The binder covers a mostly helical surface of a DUF222 domain-containing protein from an Actinomycetes bacterium, where alanines and leucines lie among charged side chains. All structures and outcomes here come from a structure prediction model and are untested by experiment.

Target sequence: MRFASSRSSRSRLVDLVAALDEDDAPAAATWRLVSEAAAKLGLPRPSYPHVRRLVIAERHRRRLRRARNEILEEAASTLAAGRVPGFDYTLGRLLDAEAALAAEEAGVSETQGALRG

Starting binder, a nanobody numbered sequentially along its chain: QVQLQESGGGLVQAGGSLRLSCAASGRTSSIIRMGWFRQAPGTEREFVAAIIIFFGITYYADSVKGRFTISIDKAKNTVYLQMNSLKPEDTAVYYCAAKAQIGYRGYTYYWGQGTQVTVSS

Predicted starting complex, target first:
């Protein structure tokens, strides 16, 4: 079954969550804001479980990116102080963070496909 | 990087109007949301209004609904806050804020320096 607008509807919901979600707010707050936007756009109100899954995924990706950046900053700070980071330890942590980010990007594509309303 | 420059603040009598502007420069295509916050002395910074750039959807704090209007001129990368029926309680420093996408699903926030709005009785 092909519905011409299904892909752009998925993109719009994901884009709204990205624009509206804040780490320090409950997912219900994001759901209310996204629901208000959907109403203004003439779209069906998204369910709370649907929005909550997107929020969880979005915040998880942000955590992974922050963790990778912290590893990079730690290594840079160690080098600036004239010390050598533990090569295998630091590289292993970075490779794990990059693999986790890649898996999340693949999962986002599957989630967008599964969120057909 | 993104730079934000506010303008349009000043002194106005209660019941009057002001229009604030926030001009964005730099990597403005990364901006997904712009808005306004305000802070009066001795208080926490509070949300005033926001606009989602791509969709044009606007949000307002309850205290300003019906009196303030946020809008955008995408060609000028400028967001406006039209403030009508001003009250002394609206006196504050108004800050422009932008949420920008950095890389895949990373986000950062930019703030202007603020512009003073003073509403006299």
């Amino acid at each position: 079954m092909r519905f011409a607008s299904s892909r752009s509807s998925r993109s719009r919901l994901v884009d709204l969550v990205a624009a509206l979600d804040e780490d320090d707010a409950p997912a219900a707050a994001t759901w209310r804001l996204v629901s208000e936007a959907a109403a203004k756009l003439g779209l069906p109100r998204p369910s709370y479980p649907h929005v909550r899954r997107l929020v969880i995924a979005e915040r998880h990706r942000r955590r992974l990116r922050r963790a990778r950046n912290e590893i990079l900053e730690e290594a840079a700070s160690t080098l600036a102080a004239g010390r050598v980071p533990g090569f295998d330890y630091t590289l292993g942590r970075l490779l794990d963070a990059e693999a986790a980010l890649a898996a999340e990007e693949a999962g986002v594509s599957e989630t967008q496909g599964a969120l057909r309303g | 990087q993104v730079q934000l420059q506010e303008s349009g603040g000043g002194l106005v009598q209660a019941g009057g109007s002001l229009r604030l502007s926030c001009a964005a420069s730099g990597r403005t295509s990364s901006i997904i949301r712009m808005g306004w916050f305000r802070q009066a002395p001795g208080t926490e910074r509070e949300f005033v209004a926001a606009i989602i750039i791509f969709f044009g959807i606007t949000y307002y704090a309850d205290s300003v609904k019906g009196r303030f209007t946020i809008s955008i001129d995408k060609a000028k990368n400028t967001v406006y806050l039209q403030m009508n029926s001003l009250k002394p309680e609206d006196t504050a420093v108004y800050y422009c804020a932008a949420k920008a996408q950095i890389g895949y699903r990373g986000y950062t926030y930019y703030w202007g320096q603020g512009t003073q709005v003073t509403v006299s009785s």

The binder's CDR1 loop meets target Ala19 and Glu22. CDR2 covers a greasy patch including Leu20, Leu33, Ala37 and Leu41, while CDR3 reaches Ala18, Glu22 and nearby arginines. Every change is made to the binder, starting from the best design so far.

## Design 1: position 55

With Phe55 to Leu in CDR2, predicted affinity rises over that of the starting binder. The phenylalanine lies against target Arg12, Asp15, Leu16 and Leu41. The pose shifts, and the leucine settles against Ala37, Lys40 and Leu41, where a smaller hydrophobic side chain plausibly fits better. Leu55 is carried forward.

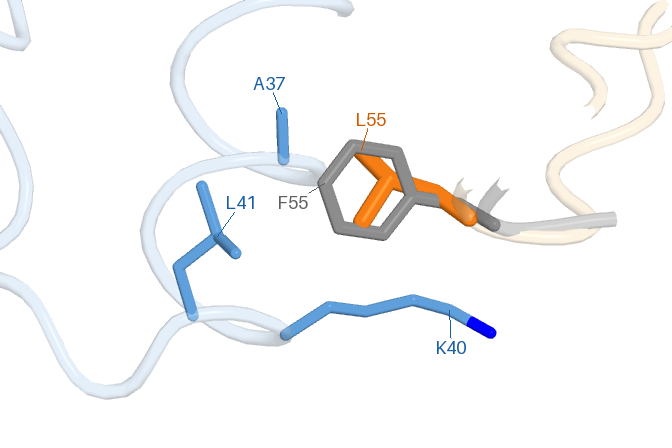
Phe55 to Leu beside target Ala37, Lys40 and Leu41, with the old side chain gray, the new one orange and target residues blue. In every panel, a dashed line is a polar contact in that particular model; the discussion ignores those that don't recur across predictions.

## Design 2: positions 52 and 57

Changing Ile52 to Leu and Ile57 to Val is predicted to cost much affinity, and no reliable pose emerges. Ile52 normally touches target Leu20, and Ile57 touches Glu36, Ala37 and Lys40. Both replacements are hydrophobic, so shape probably matters here.

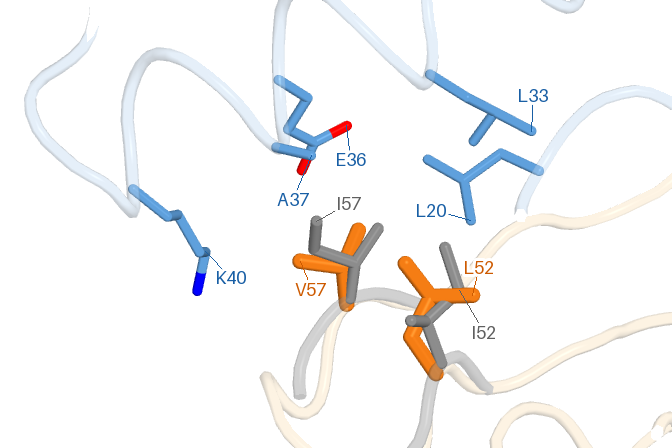
Ile52 to Leu and Ile57 to Val near target Leu20, Glu36, Ala37 and Lys40.

## Design 3: positions 33, 52 and 55

Arg33 to Tyr, Ile52 to Met and Leu55 to Trp give a far weaker predicted binder, with no trustworthy placement. Tyrosine cannot replace the arginine's salt bridge to target Glu22, and the other two may fit the hydrophobic patch poorly.

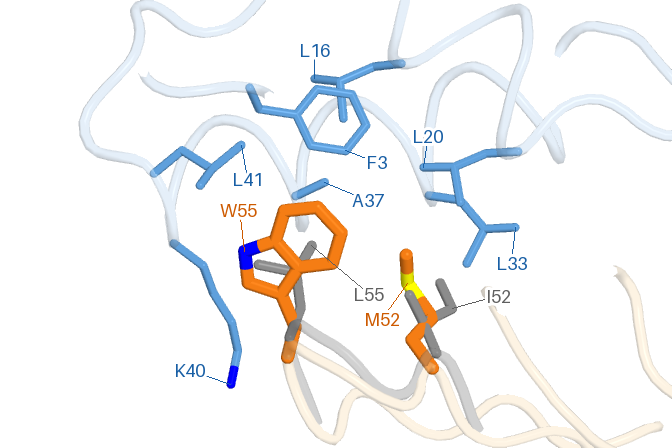
Leu55 to Trp and Ile52 to Met near target Leu20, Ala37, Lys40 and Leu41.

## Design 4: positions 32, 33 and 105

With Ile32 to Val, Arg33 to Lys and Arg105 to Thr included, the binder is expected to fall far behind the best design so far. Its pose is uncertain. Lysine keeps the charge, but valine offers target Ala19 less surface, and threonine cannot reproduce Arg105's salt bridges to target Glu58 and Glu105.

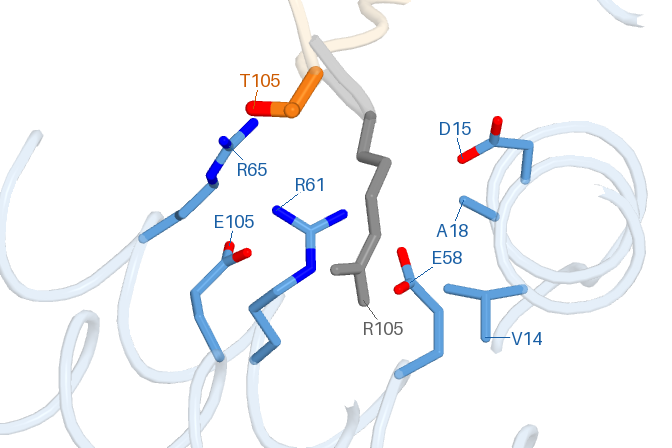
Arg105 to Thr near target Val14, Ala18, Glu58 and Glu105.

## Design 5: positions 99 and 104

For Lys99 to Arg with Tyr104 to Asp, both in CDR3, predicted affinity falls. Arg99 keeps the salt bridge to target Glu22 but approaches the like-charged Arg62. Position 104 trades hydrogen bonds with target Asp15 and Arg65 for a salt bridge to Arg68. The pose shifts, and the new charge pair apparently does not compensate.

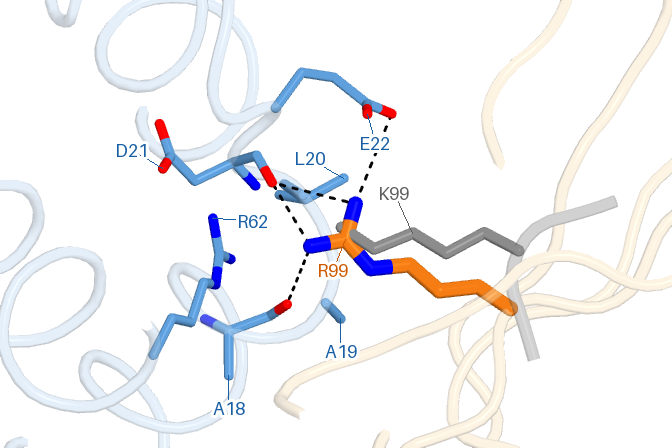
Lys99 to Arg near target Asp21, Glu22 and Arg62.

## Design 6: positions 59 and 107

The design with Tyr59 to Phe and Tyr107 to Phe is predicted to lose much of its affinity and has no dependable pose. Tyr59 rests on target Leu33, and Tyr107 on Ala18 and Ala19. Only two hydroxyls are removed, so these packing contacts do not explain the loss.

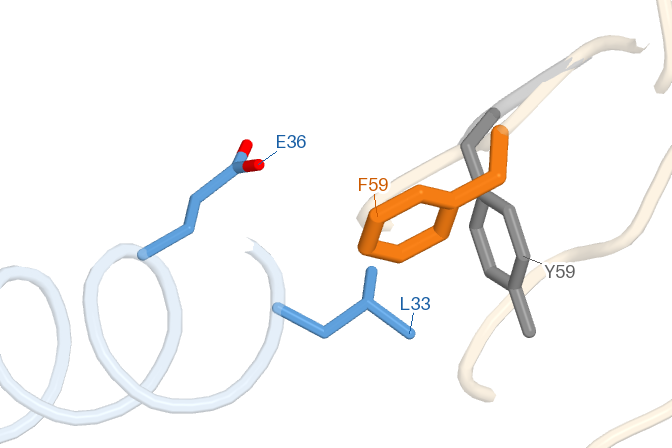
Tyr59 to Phe near target Leu33 and Glu36.

## Design 7: positions 54 and 101

Phe54 to Lys with Gln101 to Glu makes a weaker predicted binder. Neither original residue contacts the target steadily, nor does Glu101. Lys54 forms a salt bridge with target Asp15, but the pose shifts and binder Leu55 leaves Ala37 and Leu41. That lost packing may outweigh the bridge.

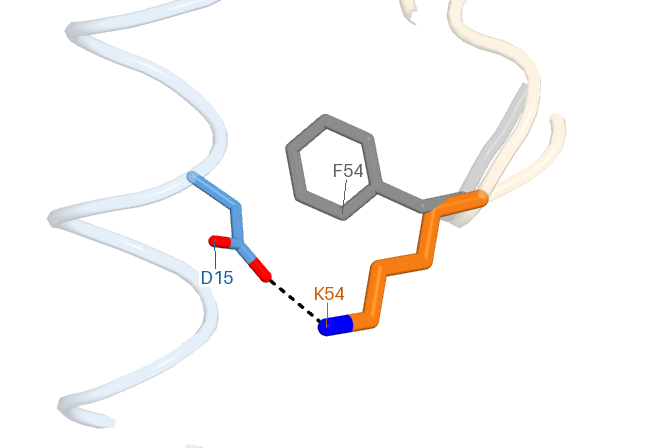
Phe54 to Lys beside target Asp15.

## Design 8: positions 59 and 107

Carrying Tyr59 to Trp and Tyr107 to Phe, the binder is expected to underperform badly, without a credible pose. Tryptophan may crowd target Leu33. Phe107, shared with design 6, is also a suspect, though it is never tested alone.

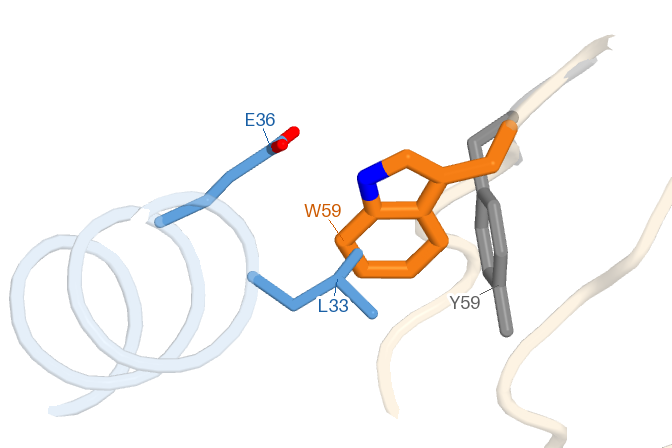
Tyr59 to Trp near target Leu33 and Glu36.

## Design 9: positions 55, 105 and 109

With Leu55 to Ile, Arg105 to Lys and Tyr109 to Thr, computed affinity drops. In a shifted pose, Ile55 retains only target Leu41. Lys105 loses the arginine's contacts, including Val14 and Ala18, and Thr109 loses the hydrogen bond to Glu22. Positive charge alone seems insufficient at 105.

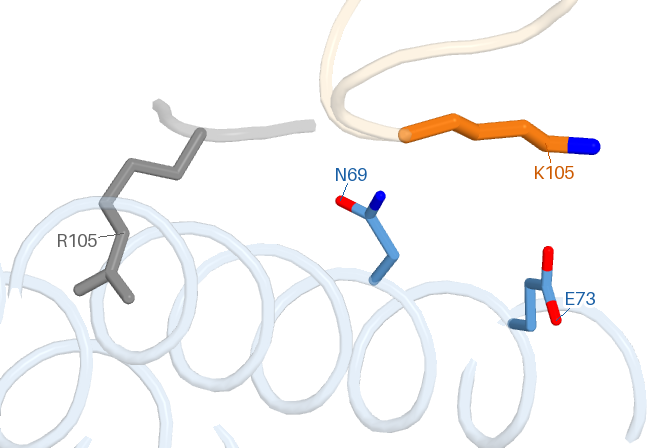
Arg105 to Lys with target Asn69 and Glu73.

## Design 10: positions 52 and 55

Ile52 to Tyr with Leu55 to Ile is predicted to lose substantial affinity, leaving the pose unresolved. Design 9 still finds a pose with Ile55, so suspicion falls on the bulky tyrosine facing target Leu20.

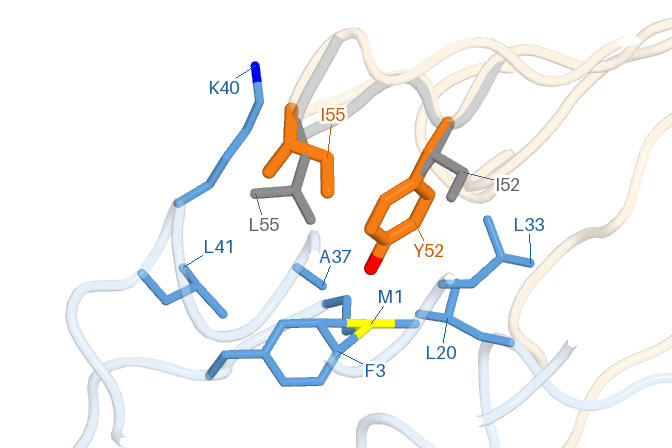
Ile52 to Tyr and Leu55 to Ile near target Leu20, Ala37, Lys40 and Leu41.

## Design 11: positions 56 and 106

Gly56 to Asp and Gly106 to Glu produce a stronger predicted binder. Gly106 only grazes target Arg65, whereas the glutamate lies against it and forms a salt bridge. Asp56 brushes target Lys40, which the glycine does not steadily contact. Both put negative charge near positive side chains, a likely reason for the gain, and both are carried forward.

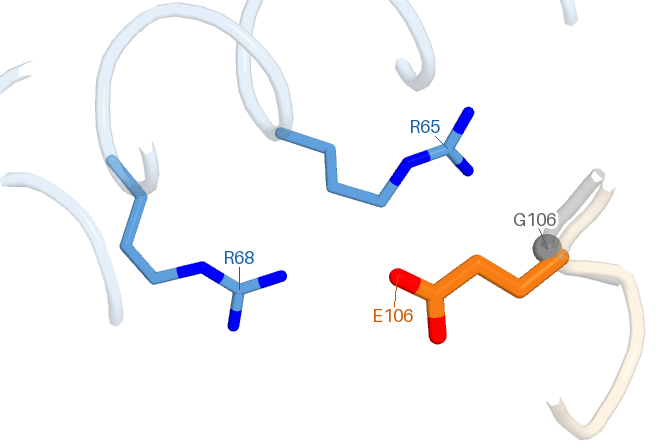
Gly106 to Glu near target Arg65 and Arg68.

## Design 12: positions 33, 105 and 109

When Arg33 to Leu, Arg105 to Gly and Tyr109 to Ile are included, the binder is expected to trail far behind, with no convincing pose. The replacements at 33 and 109 offer target Glu22 no polar partner, and glycine has no side chain to cover Val14 and Ala18.

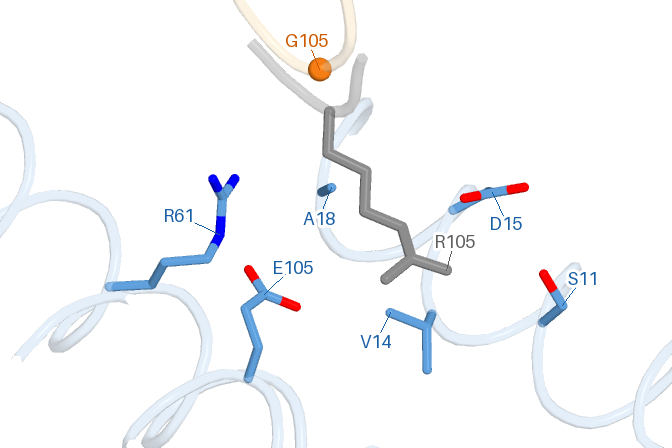
Arg105 to Gly near target Val14, Ala18 and Glu105.

## Design 13: positions 32, 33 and 56

For Ile32 to Thr, Arg33 to Thr and Asp56 to Asn, predicted affinity falls steeply and the placement is unreliable. Together they put a polar group by target Ala19 and remove the charges facing Glu22 and Lys40. Any of these could contribute.

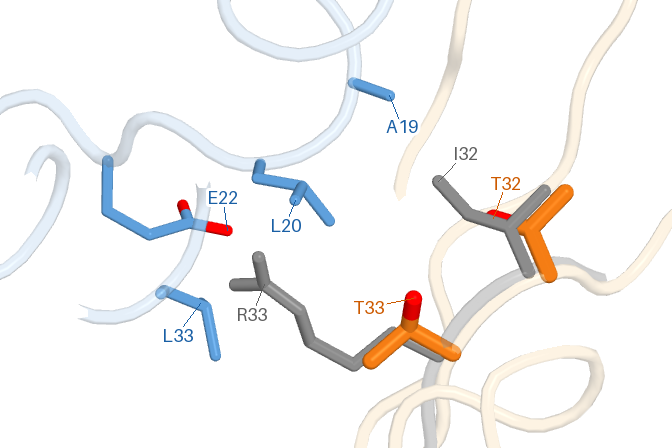
Ile32 to Thr and Arg33 to Thr near target Ala19, Leu20 and Glu22.

## Design 14: positions 107 and 109

Tyr107 to Arg with Tyr109 to Met is predicted to give up much affinity, and no pose is secure. A charged chain replaces the ring on target Ala18 and Ala19, and methionine cannot match the tyrosine's hydrogen bond to Glu22.

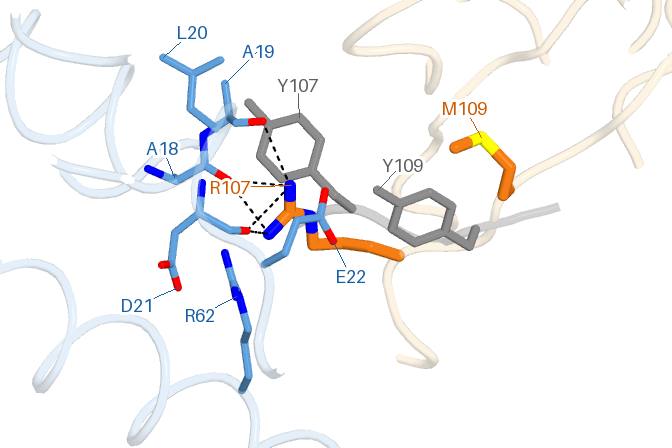
Tyr107 to Arg and Tyr109 to Met near target Ala18, Ala19 and Glu22.

## Design 15: position 105

Arg105 to His yields about an equally effective predicted binder. Histidine still covers target Val14 and Ala18, and gains a hydrogen bond to Asp15 while losing the salt bridge to target Glu105. The exchange seems even, and Arg105 stays.

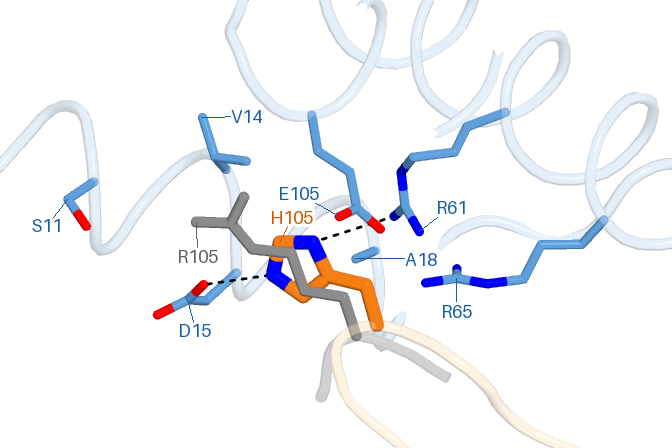
Arg105 to His near target Val14, Asp15, Ala18 and Glu105.

## Design 16: position 109

With Tyr109 to Ala, the binder is expected to track the best design so far closely, and the change is not kept. The tyrosine's packing and hydrogen bond with target Glu22 vanish at little apparent cost. This points toward position 107 as the trouble in design 14.

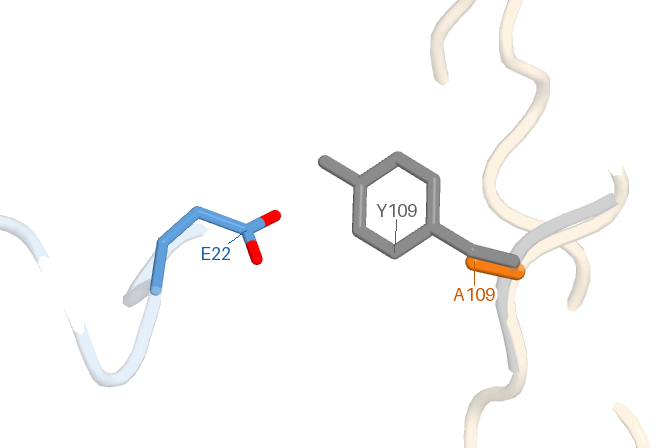
Tyr109 to Ala near target Glu22.

## Design 17: positions 33, 58 and 105

For Arg33 to Lys, Thr58 to Ile and Arg105 to His, predicted affinity rises, and all three are kept. Lys33 preserves the salt bridge to target Glu22 but loses the arginine's contacts with Leu20. Neither residue at 58 steadily touches the target. His105 again meets Val14, Asp15 and Ala18, yet is neutral alone, so the contacts leave the gain unexplained.

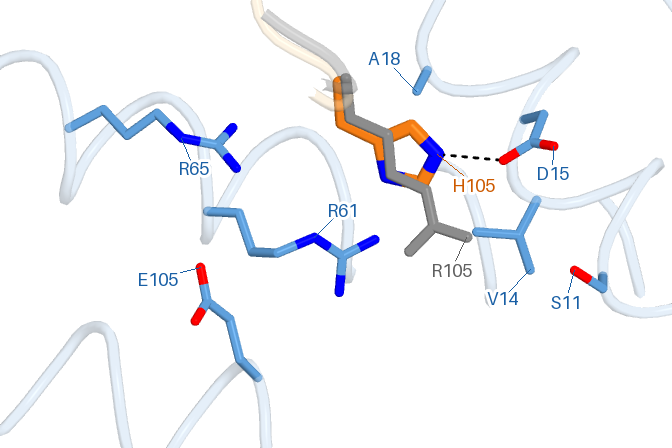
Arg105 to His near target Val14, Asp15, Ala18 and Arg65.

## What the predictions favor

Design 17 is the best overall, predicted to bind far better than the start, with moderate confidence in its interface.

Final binder sequence: QVQLQESGGGLVQAGGSLRLSCAASGRTSSIIKMGWFRQAPGTEREFVAAIIIFLDIIYYADSVKGRFTISIDKAKNTVYLQMNSLKPEDTAVYYCAAKAQIGYHEYTYYWGQGTQVTVSS

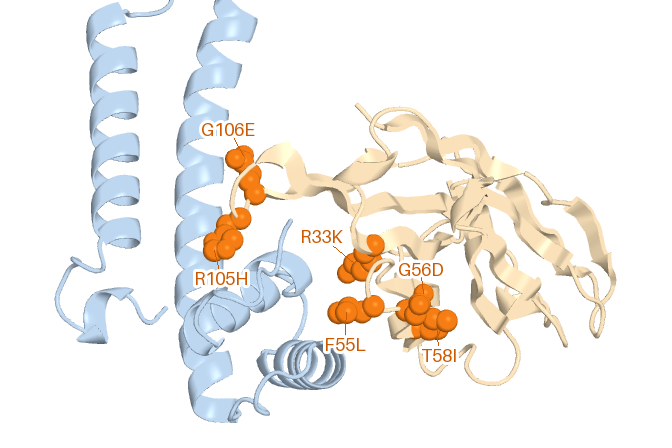
The final complex, target pale blue and binder pale orange, with side chains that differ from the start as orange spheres.

The predictions favor closely fitting aliphatic side chains in CDR2: Ile52 on target Leu20, Leu55 on Ala37 and Leu41, and Ile57 along Glu36 to Lys40. They also favor keeping binder Ile32, Tyr59 and Tyr107 over target Ala19, Leu33 and Ala18, respectively. Apart from Leu55, this evidence comes from combined changes.

Around that packing, the favored charges complement the target: lysine or arginine at 33 and lysine at 99 for Glu22, and acids at 56 and 106 near Lys40 and Arg65. Position 105 suits histidine or arginine, both of which cover target Val14 and Ala18, while Tyr109 appears dispensable.

The predictions argue against aromatic bulk at 52 or 55, an uncharged residue at 33, and new salt bridges that come at the expense of the hydrophobic fit.